# Side-chain changes in a nanobody against a carbonic anhydrase 15-like protein

The starting design was a nanobody (VHH) modelled against a carbonic anhydrase 15-like protein from Tenebrionidae.

Target: MQSPINITEELISQHFTPFYFCGYNQMYNAAITYTEHGININFLDSELPKVSGAGLCKEYVLTALNFHWDSEHLIDNQRYPLEGQLIHYAKKYENFKNALNYKDGVAIFSTFFTITENSNDAFENLIETIPVIRMKIDHPVELLQPVIPRQFLSDKIGKFYRYNGSLTTPCFDETVIWTIFSTPNHLSQSQLERLQKNWEHLNKPRTCNYRELQDDNDRRIYFSVI

Starting nanobody: QVQLVESGGGSVQAGGSLRLSCAASGVISSISAMGWFRQAPGKQREFVAAILVRQGKPYYADSVKGRFTITRDNAKNTMYLQMDSLKPEDTAVYYCNAIELVSAVGEEDYWGQGTQVTVSS

Predicted complex (target, then binder):
Amino acid sequence: MQSPINITEELISQHFTPFYFCGYNQMYNAAITYTEHGININFLDSELPKVSGAGLCKEYVLTALNFHWDSEHLIDNQRYPLEGQLIHYAKKYENFKNALNYKDGVAIFSTFFTITENSNDAFENLIETIPVIRMKIDHPVELLQPVIPRQFLSDKIGKFYRYNGSLTTPCFDETVIWTIFSTPNHLSQSQLERLQKNWEHLNKPRTCNYRELQDDNDRRIYFSVI
Amino acid sequence: QVQLVESGGGSVQAGGSLRLSCAASGVISSISAMGWFRQAPGKQREFVAAILVRQGKPYYADSVKGRFTITRDNAKNTMYLQMDSLKPEDTAVYYCNAIELVSAVGEEDYWGQGTQVTVSS
């Protein structure tokens, strides 16, 4: 039961309760790393955002934000320029490493990003640190400004796909409840190019870092209805 | 174009101090970060320290944190690395590095020629 997948028209419509996001509009200290799989941002504070509801049977704690380009998930065979993944672990399992032992241990909220003429100020904090990221290979770089997690979610959090799958990086643990928001967020071409080119410089000859599509194996894929 | 010239290298006993300098010249208004790398014989070049030029924020490799201090004199366009409590493991050629922000295309790297630091036990 691997991820990512191509989300097609074989969807099951379902009513979900609302999400209960706690702390996503607050500021958190974070560190950024370029990895062979893209951008990883780890949140450094001891008190981190939490989420429940919307079919999640546990409370989940935010731990990281990953970016992949092009997107890992597809919607009706369409790939987006960028996918942001807010990674959470179930609070019951105490930490991310322990949560990987349980089929419901991890929840990932995925947002697609499209290219627009307008820049997205949320990415400027990441872009300010690029010169040091280029120098400090393989080591986290503390961001100059705190991160607001809500800025990397879709504006329309009521419209999403839900399915069970895996991490998209080794060891591909099959512990993930995926939520894929259908309404994209945005950034400018210039912003995306700066993130990509600096990663490409460090990861030649590669130009992208998404995992290949996996079989859906006749999984139930839900689409939220009001 | 940016040109970088290192100075201040030399030999010192373990526990001693050295101060490296890196003078930047040319088209320097677009430099966004400066830093130091080092390379011992037969080893890969490794990161030592960096400073964000506009923000003044320093970053250090774990191996030198607490012993080395990076600073920049904006008026002289010169970066310094104060190296205290030197160890034989710090023996290397030290390279100055600068990152220029090139609009829309990304960042460009510039490197100095290097200065030798030798720490004897």

Residues are numbered sequentially along each chain, without an antibody numbering scheme. All structures and binding effects were computed, and none has been tested experimentally.

The nanobody covered a nonpolar patch formed by target Pro131, Val132 and Met135, using Ala33 of CDR1, framework Phe37 and Phe47, Leu52 of CDR2 and Ile99 of CDR3. CDR2 also reached the target loop carrying Val141, Glu142 and Leu144, while acidic CDR3 residues paired with target Arg134 and Arg194. Each mutant was made from, and compared with, the best design so far, called the template.

## 1. Positions 35 and 59

Tyrosine in place of Gly35 and isoleucine in place of Tyr59 were predicted to destabilize the complex severely. No reliable binding mode emerged. Gly35 of CDR1 had grazed target Met135, where a ring may not fit. Tyr59 of CDR2 had packed against target Val132 and Val141 and hydrogen-bonded to the Glu142 backbone, which an isoleucine side chain cannot do.

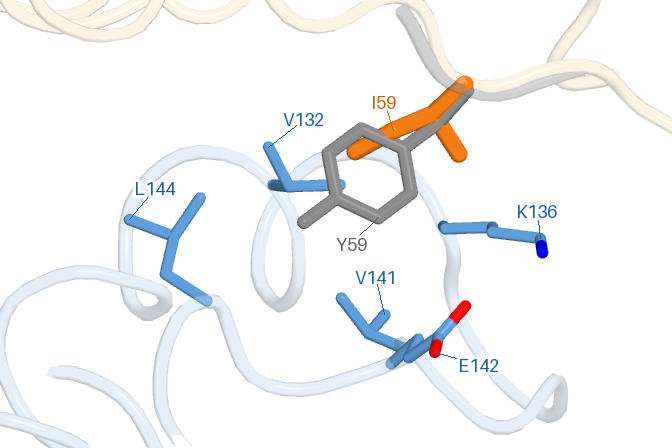
Isoleucine in place of Tyr59, overlaid on the template pose near target Val132, Val141 and Glu142, with the old side chain gray, the new one orange and target residues blue. Only one of the repeated predictions is pictured each time, with dashes for its possible hydrogen bonds; the text counts only contacts that most of the models share.

## 2. Positions 59, 101 and 107

With phenylalanine in place of Tyr59, asparagine in place of Leu101 and glutamine in place of Glu107, a much weaker binder was expected. Its placement was uncertain. Leu101 had only brushed target Arg194, but Glu107 had formed a salt bridge there and a hydrogen bond to target Asn198. Losing both that charge and the Tyr59 hydroxyl may have been costly.

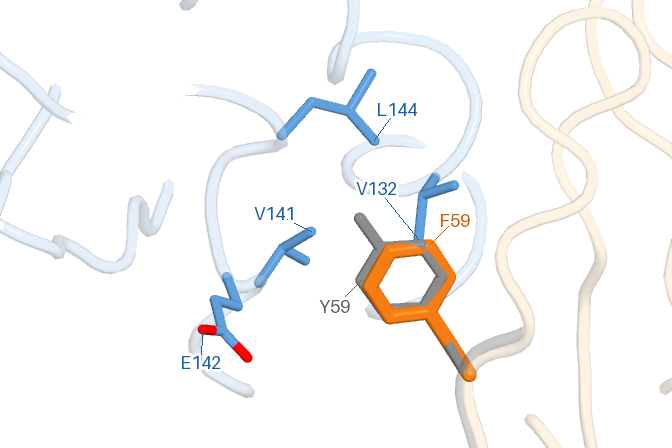
Phenylalanine in place of Tyr59, overlaid on the template pose near target Val132, Val141 and Glu142.

## 3. Positions 34, 52 and 107

The mutant with valine in place of Met34, lysine in place of Leu52 and histidine in place of Glu107 was predicted to be far less stable in complex. It found no dependable pose. Met34 had been marginal, whereas Leu52 had rested on target Pro131, Val132 and Leu144, an unfavorable setting for a charge. Histidine also removed the acidic partner of target Arg194.

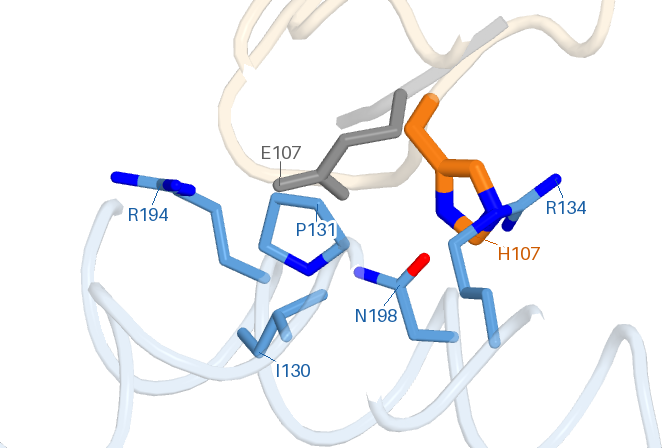
Histidine in place of Glu107, overlaid on the template pose near target Arg134, Arg194 and Asn198.

## 4. Positions 33, 97 and 107

Glycine in place of Ala33, aspartate in place of Asn97 and glycine in place of Glu107 made the modelled interface deteriorate sharply. The pose became uncertain. The glycines removed side chains that had met target Pro131 and Arg194, respectively, and aspartate added charge at a position bordering nonpolar target Met135.

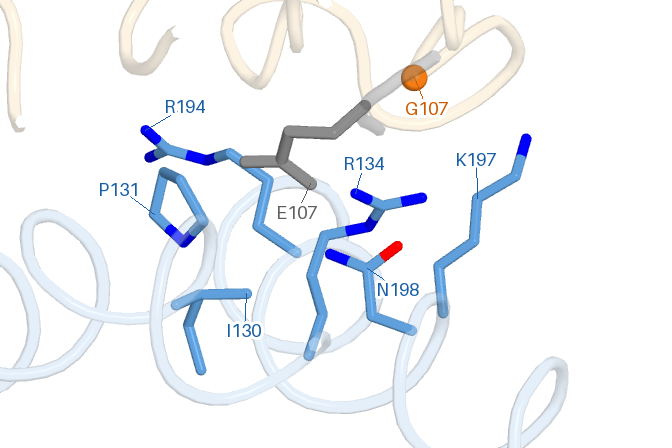
Glycine in place of Glu107, with target Arg134, Arg194 and Asn198.

## 5. Positions 58, 105 and 107

Threonine in place of Pro58, threonine in place of Val105 and tyrosine in place of Glu107 were predicted to stabilize the complex. This mutant became the template.

Tyr107 gave up the salt bridge but packed against target Ile130, Pro131, Arg134, Arg194 and Asn198, and its backbone hydrogen-bonded to Arg134. Val105 had only grazed target Lys197, whereas Thr105 hydrogen-bonded to it and also packed against Ser190, Glu193 and Arg194. Position 58 made no lasting contact before or after. Broader CDR3 packing probably outweighed the contacts lost between Phe47 and target Met135 and between Leu52 and target Leu144.

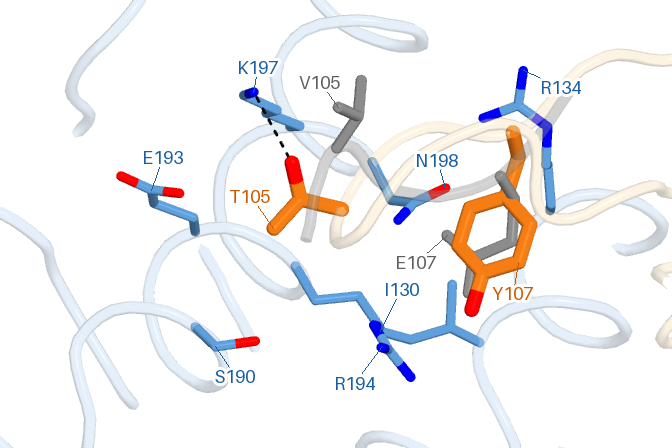
Tyrosine in place of Glu107 and threonine in place of Val105, with target Ile130, Arg134, Arg194 and Lys197.

## 6. Positions 59 and 107

Glutamate in place of Tyr59 and valine in place of Tyr107 were expected to give a far weaker binder. No convincing pose remained. Glutamate brought negative charge toward target Val132, Val141 and acidic Glu142, and valine was probably too short to span the surface that Tyr107 had covered.

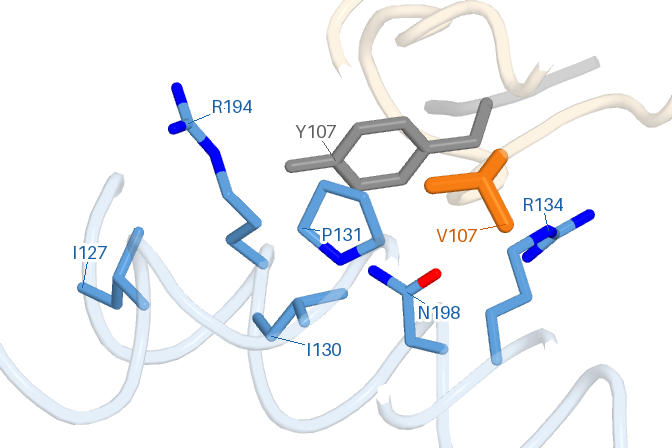
Valine in place of Tyr107, overlaid on the template pose near target Ile130, Arg134 and Arg194.

## 7. Positions 101 and 105

Glutamate in place of Leu101 and arginine in place of Thr105 left predicted stability about the same, and the template was kept. The new residues formed salt bridges with target Arg194 and Glu193, respectively, but the packing and hydrogen bond of Thr105 disappeared. Such ion pairs may gain little because they compete with water.

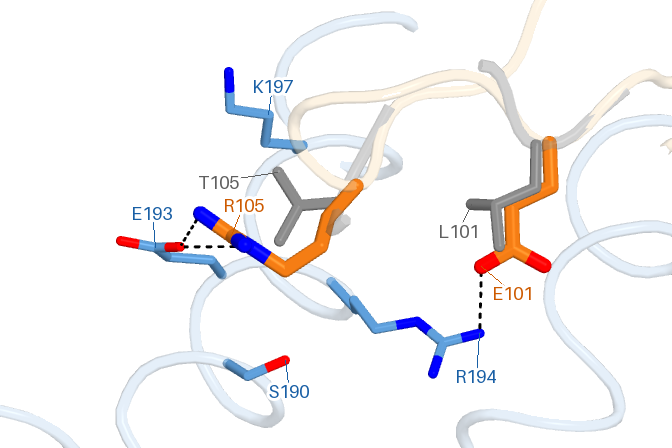
Arginine in place of Thr105 and glutamate in place of Leu101, with target Glu193 and Arg194.

## 8. Positions 32 and 100

With alanine in place of Ser32 and arginine in place of Glu100, the modelled interface improved. Both changes were carried forward. Alanine kept the CDR1 contact with target Pro131 and may suit that nonpolar ring better than serine. Position 100 had no persistent target contact in either form, while Phe47 gained one with target His139. These small differences did not clearly explain the gain.

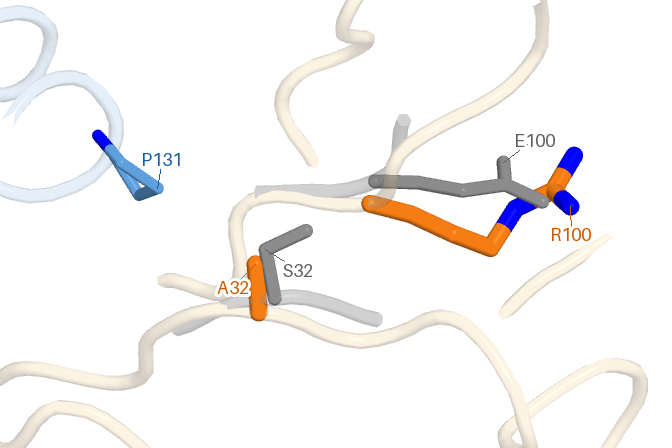
Alanine in place of Ser32 and arginine in place of Glu100, with target Pro131.

## 9. Positions 28, 101 and 104

Threonine in place of Ile28, arginine in place of Leu101 and proline in place of Ala104 had little predicted effect on binding, and were not retained. Position 28 stayed out of steady contact. Arg101 sat near the like-charged target Arg194, and Pro104 lost the backbone hydrogen bond that Ala104 had made to that residue. Phe47 also left target His139. These features apparently mattered little in sum.

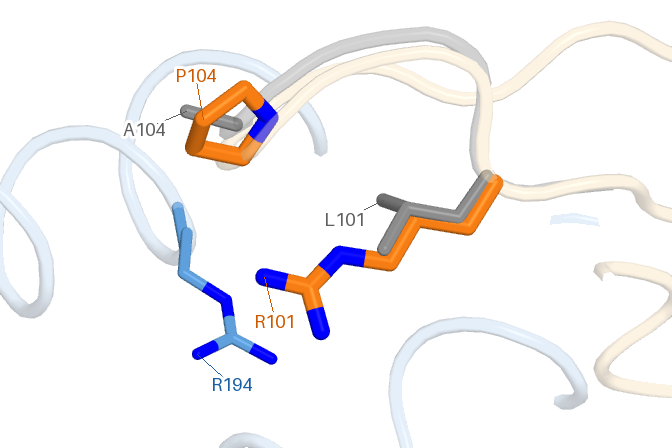
Proline in place of Ala104 and arginine in place of Leu101, with target Arg194.

## 10. Positions 57 and 104

The mutant with arginine in place of Lys57 and glutamate in place of Ala104 was expected to bind about as well as the template, which was retained. Arginine preserved the salt bridge to target Glu142 and the packing on Leu144. Glu104 kept the backbone bond to target Arg194 and added packing and a hydrogen bond at Ser190, while Phe47 lost target His139.

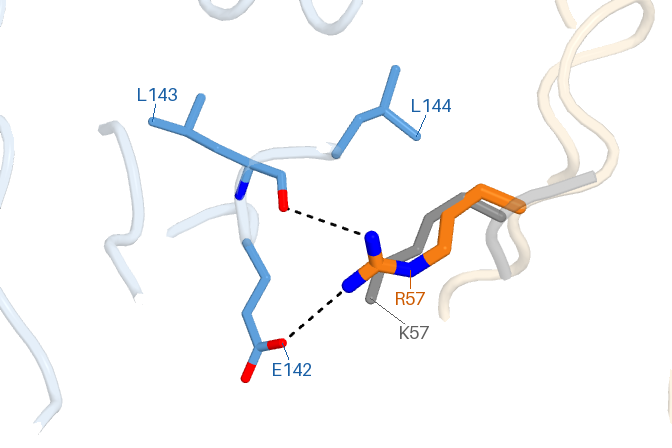
Arginine in place of Lys57, with target Glu142 and Leu144.

## 11. Positions 34, 52 and 57

Isoleucine in place of Met34, glutamine in place of Leu52 and arginine in place of Lys57 were predicted to destabilize the complex greatly. The nanobody could not be placed reliably. Arg57 had just been tolerated and Met34 scarcely reached target Met135, so the likeliest cause was polar glutamine against target Pro131 and Val132.

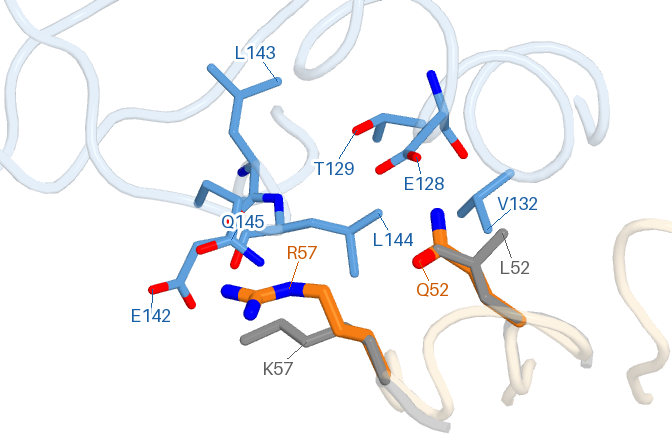
Glutamine in place of Leu52 and arginine in place of Lys57, overlaid on the template pose near target Val132, Glu142 and Leu144.

## 12. Positions 55 and 109

With arginine in place of Gln55 and tyrosine in place of Asp109, the modelled interface deteriorated markedly. Arg55 still packed on target Leu144 and gained a salt bridge to Glu128. Tyr109 packed against and hydrogen-bonded to target Arg134 but gave up the salt bridge of Asp109. Meanwhile Ala33, Phe47 and Ala50 lost contact with target Pro131, His139 and Met135, respectively. The new contacts may not have compensated for a loosened center.

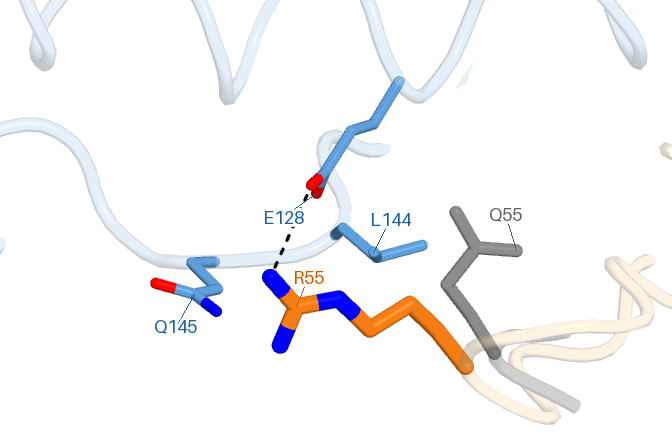
Arginine in place of Gln55, with target Glu128 and Leu144.

## 13. Positions 59 and 101

Valine in place of Tyr59 and arginine in place of Leu101 were expected to yield a stronger binder. This mutant became the template.

Val59 packed against target His139 and Val141, giving up Val132 and the hydrogen bond to Glu142. Phe47 left target Ile137 for Met135 and Lys136. Tyr107 gained a hydrogen bond to target Arg194, although the backbone bonds of Ala104 and Tyr107 were lost. Arg101 again lay near target Arg194 and had brought no gain in mutant 9, so repacking around the smaller valine was the likelier, though unproven, explanation.

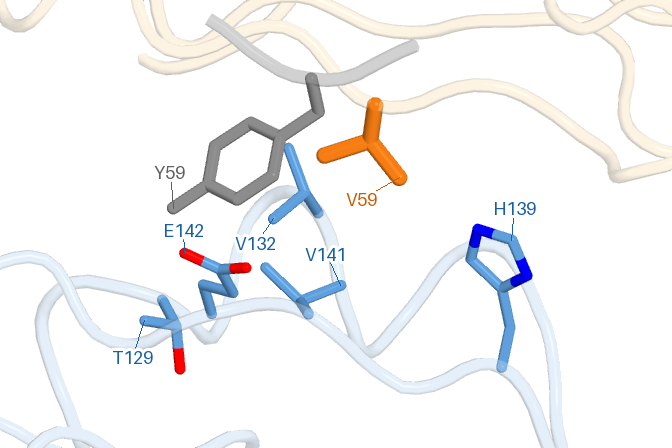
Valine in place of Tyr59, with target Val132, His139 and Val141.

## 14. Positions 54 and 57

Lysine in place of Arg54 and isoleucine in place of Lys57 were predicted to destabilize the complex substantially. Position 54 lost its faint contact with target Glu128. Ile57 held target Leu144 but no longer reached Glu142. CDR2 gained contacts with target Glu128, Thr129 and Val132, while Ala32 left target Pro131 and Phe47 left Lys136 and His139, suggesting an unfavorable shift of the nanobody.

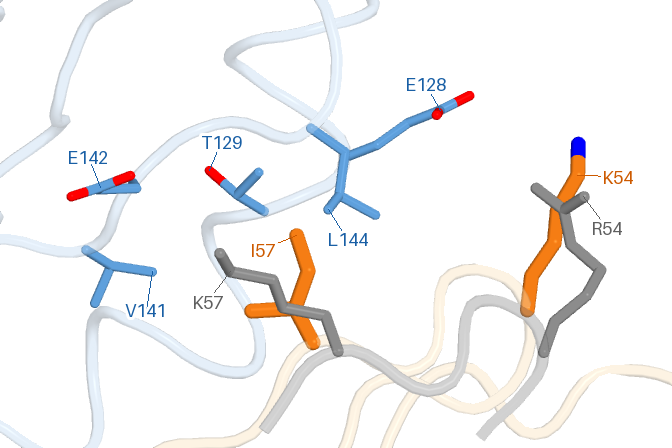
Isoleucine in place of Lys57 and lysine in place of Arg54, with target Glu128, Glu142 and Leu144.

## 15. Positions 52 and 57

Methionine in place of Leu52 and asparagine in place of Lys57 gave what was expected to be a much weaker binder. No trustworthy pose was obtained. Flexible methionine may have fitted target Pro131, Val132 and Leu144 less snugly, and asparagine lacked the length and charge that suited target Glu142.

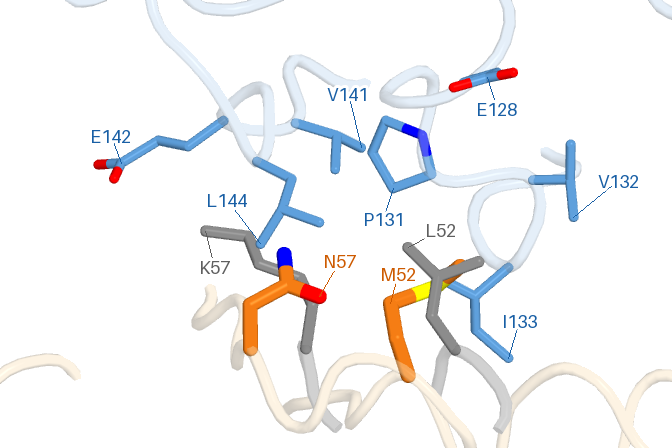
Methionine in place of Leu52 and asparagine in place of Lys57, overlaid on the template pose near target Val132, Glu142 and Leu144.

## The final design and what the predictions favor

Mutant 13 was the best design, with a confidently modelled interface and far stronger predicted binding than the start. It carried the changes Ala32, Thr58, Val59, Arg100, Arg101, Thr105 and Tyr107.

Final nanobody: QVQLVESGGGSVQAGGSLRLSCAASGVISSIAAMGWFRQAPGKQREFVAAILVRQGKTVYADSVKGRFTITRDNAKNTMYLQMDSLKPEDTAVYYCNAIRRVSATGYEDYWGQGTQVTVSS

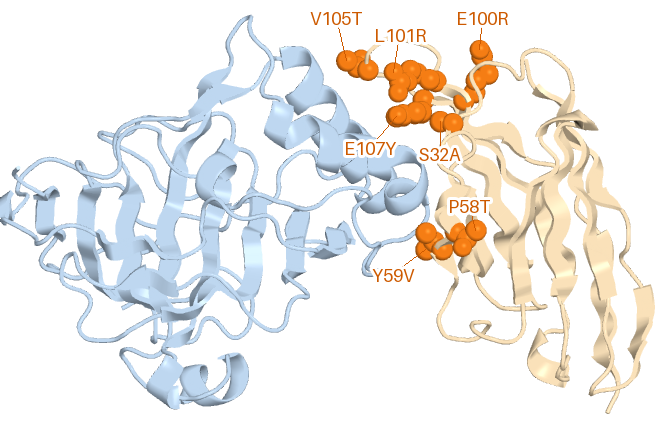
The final complex, with the target pale blue, the nanobody pale orange and side chains differing from the start as orange spheres.

Because changes always came in groups, preferences at single positions remain inferences. The predictions favored nonpolar cover for target Pro131, Val132 and Met135, supplied by nanobody Ala32, Ala33, Phe37, Phe47, Ala50, Leu52 and Ile99. Along the target loop, they favored compact valine at nanobody position 59 against His139 and Val141, and a long basic residue at 57 beside Glu142 and Leu144. In CDR3, they favored tyrosine at 107 against target Ile130, Arg134 and Arg194, small polar threonine at 105, and aspartate at 109 paired with target Arg134.

The predictions disfavored mutants that replaced nanobody Leu52, put bulk at 35, shortened and neutralized 57, or placed a small residue at 107. Added salt bridges at the periphery brought no net predicted gain, so preserving close packing at the center appeared the better priority.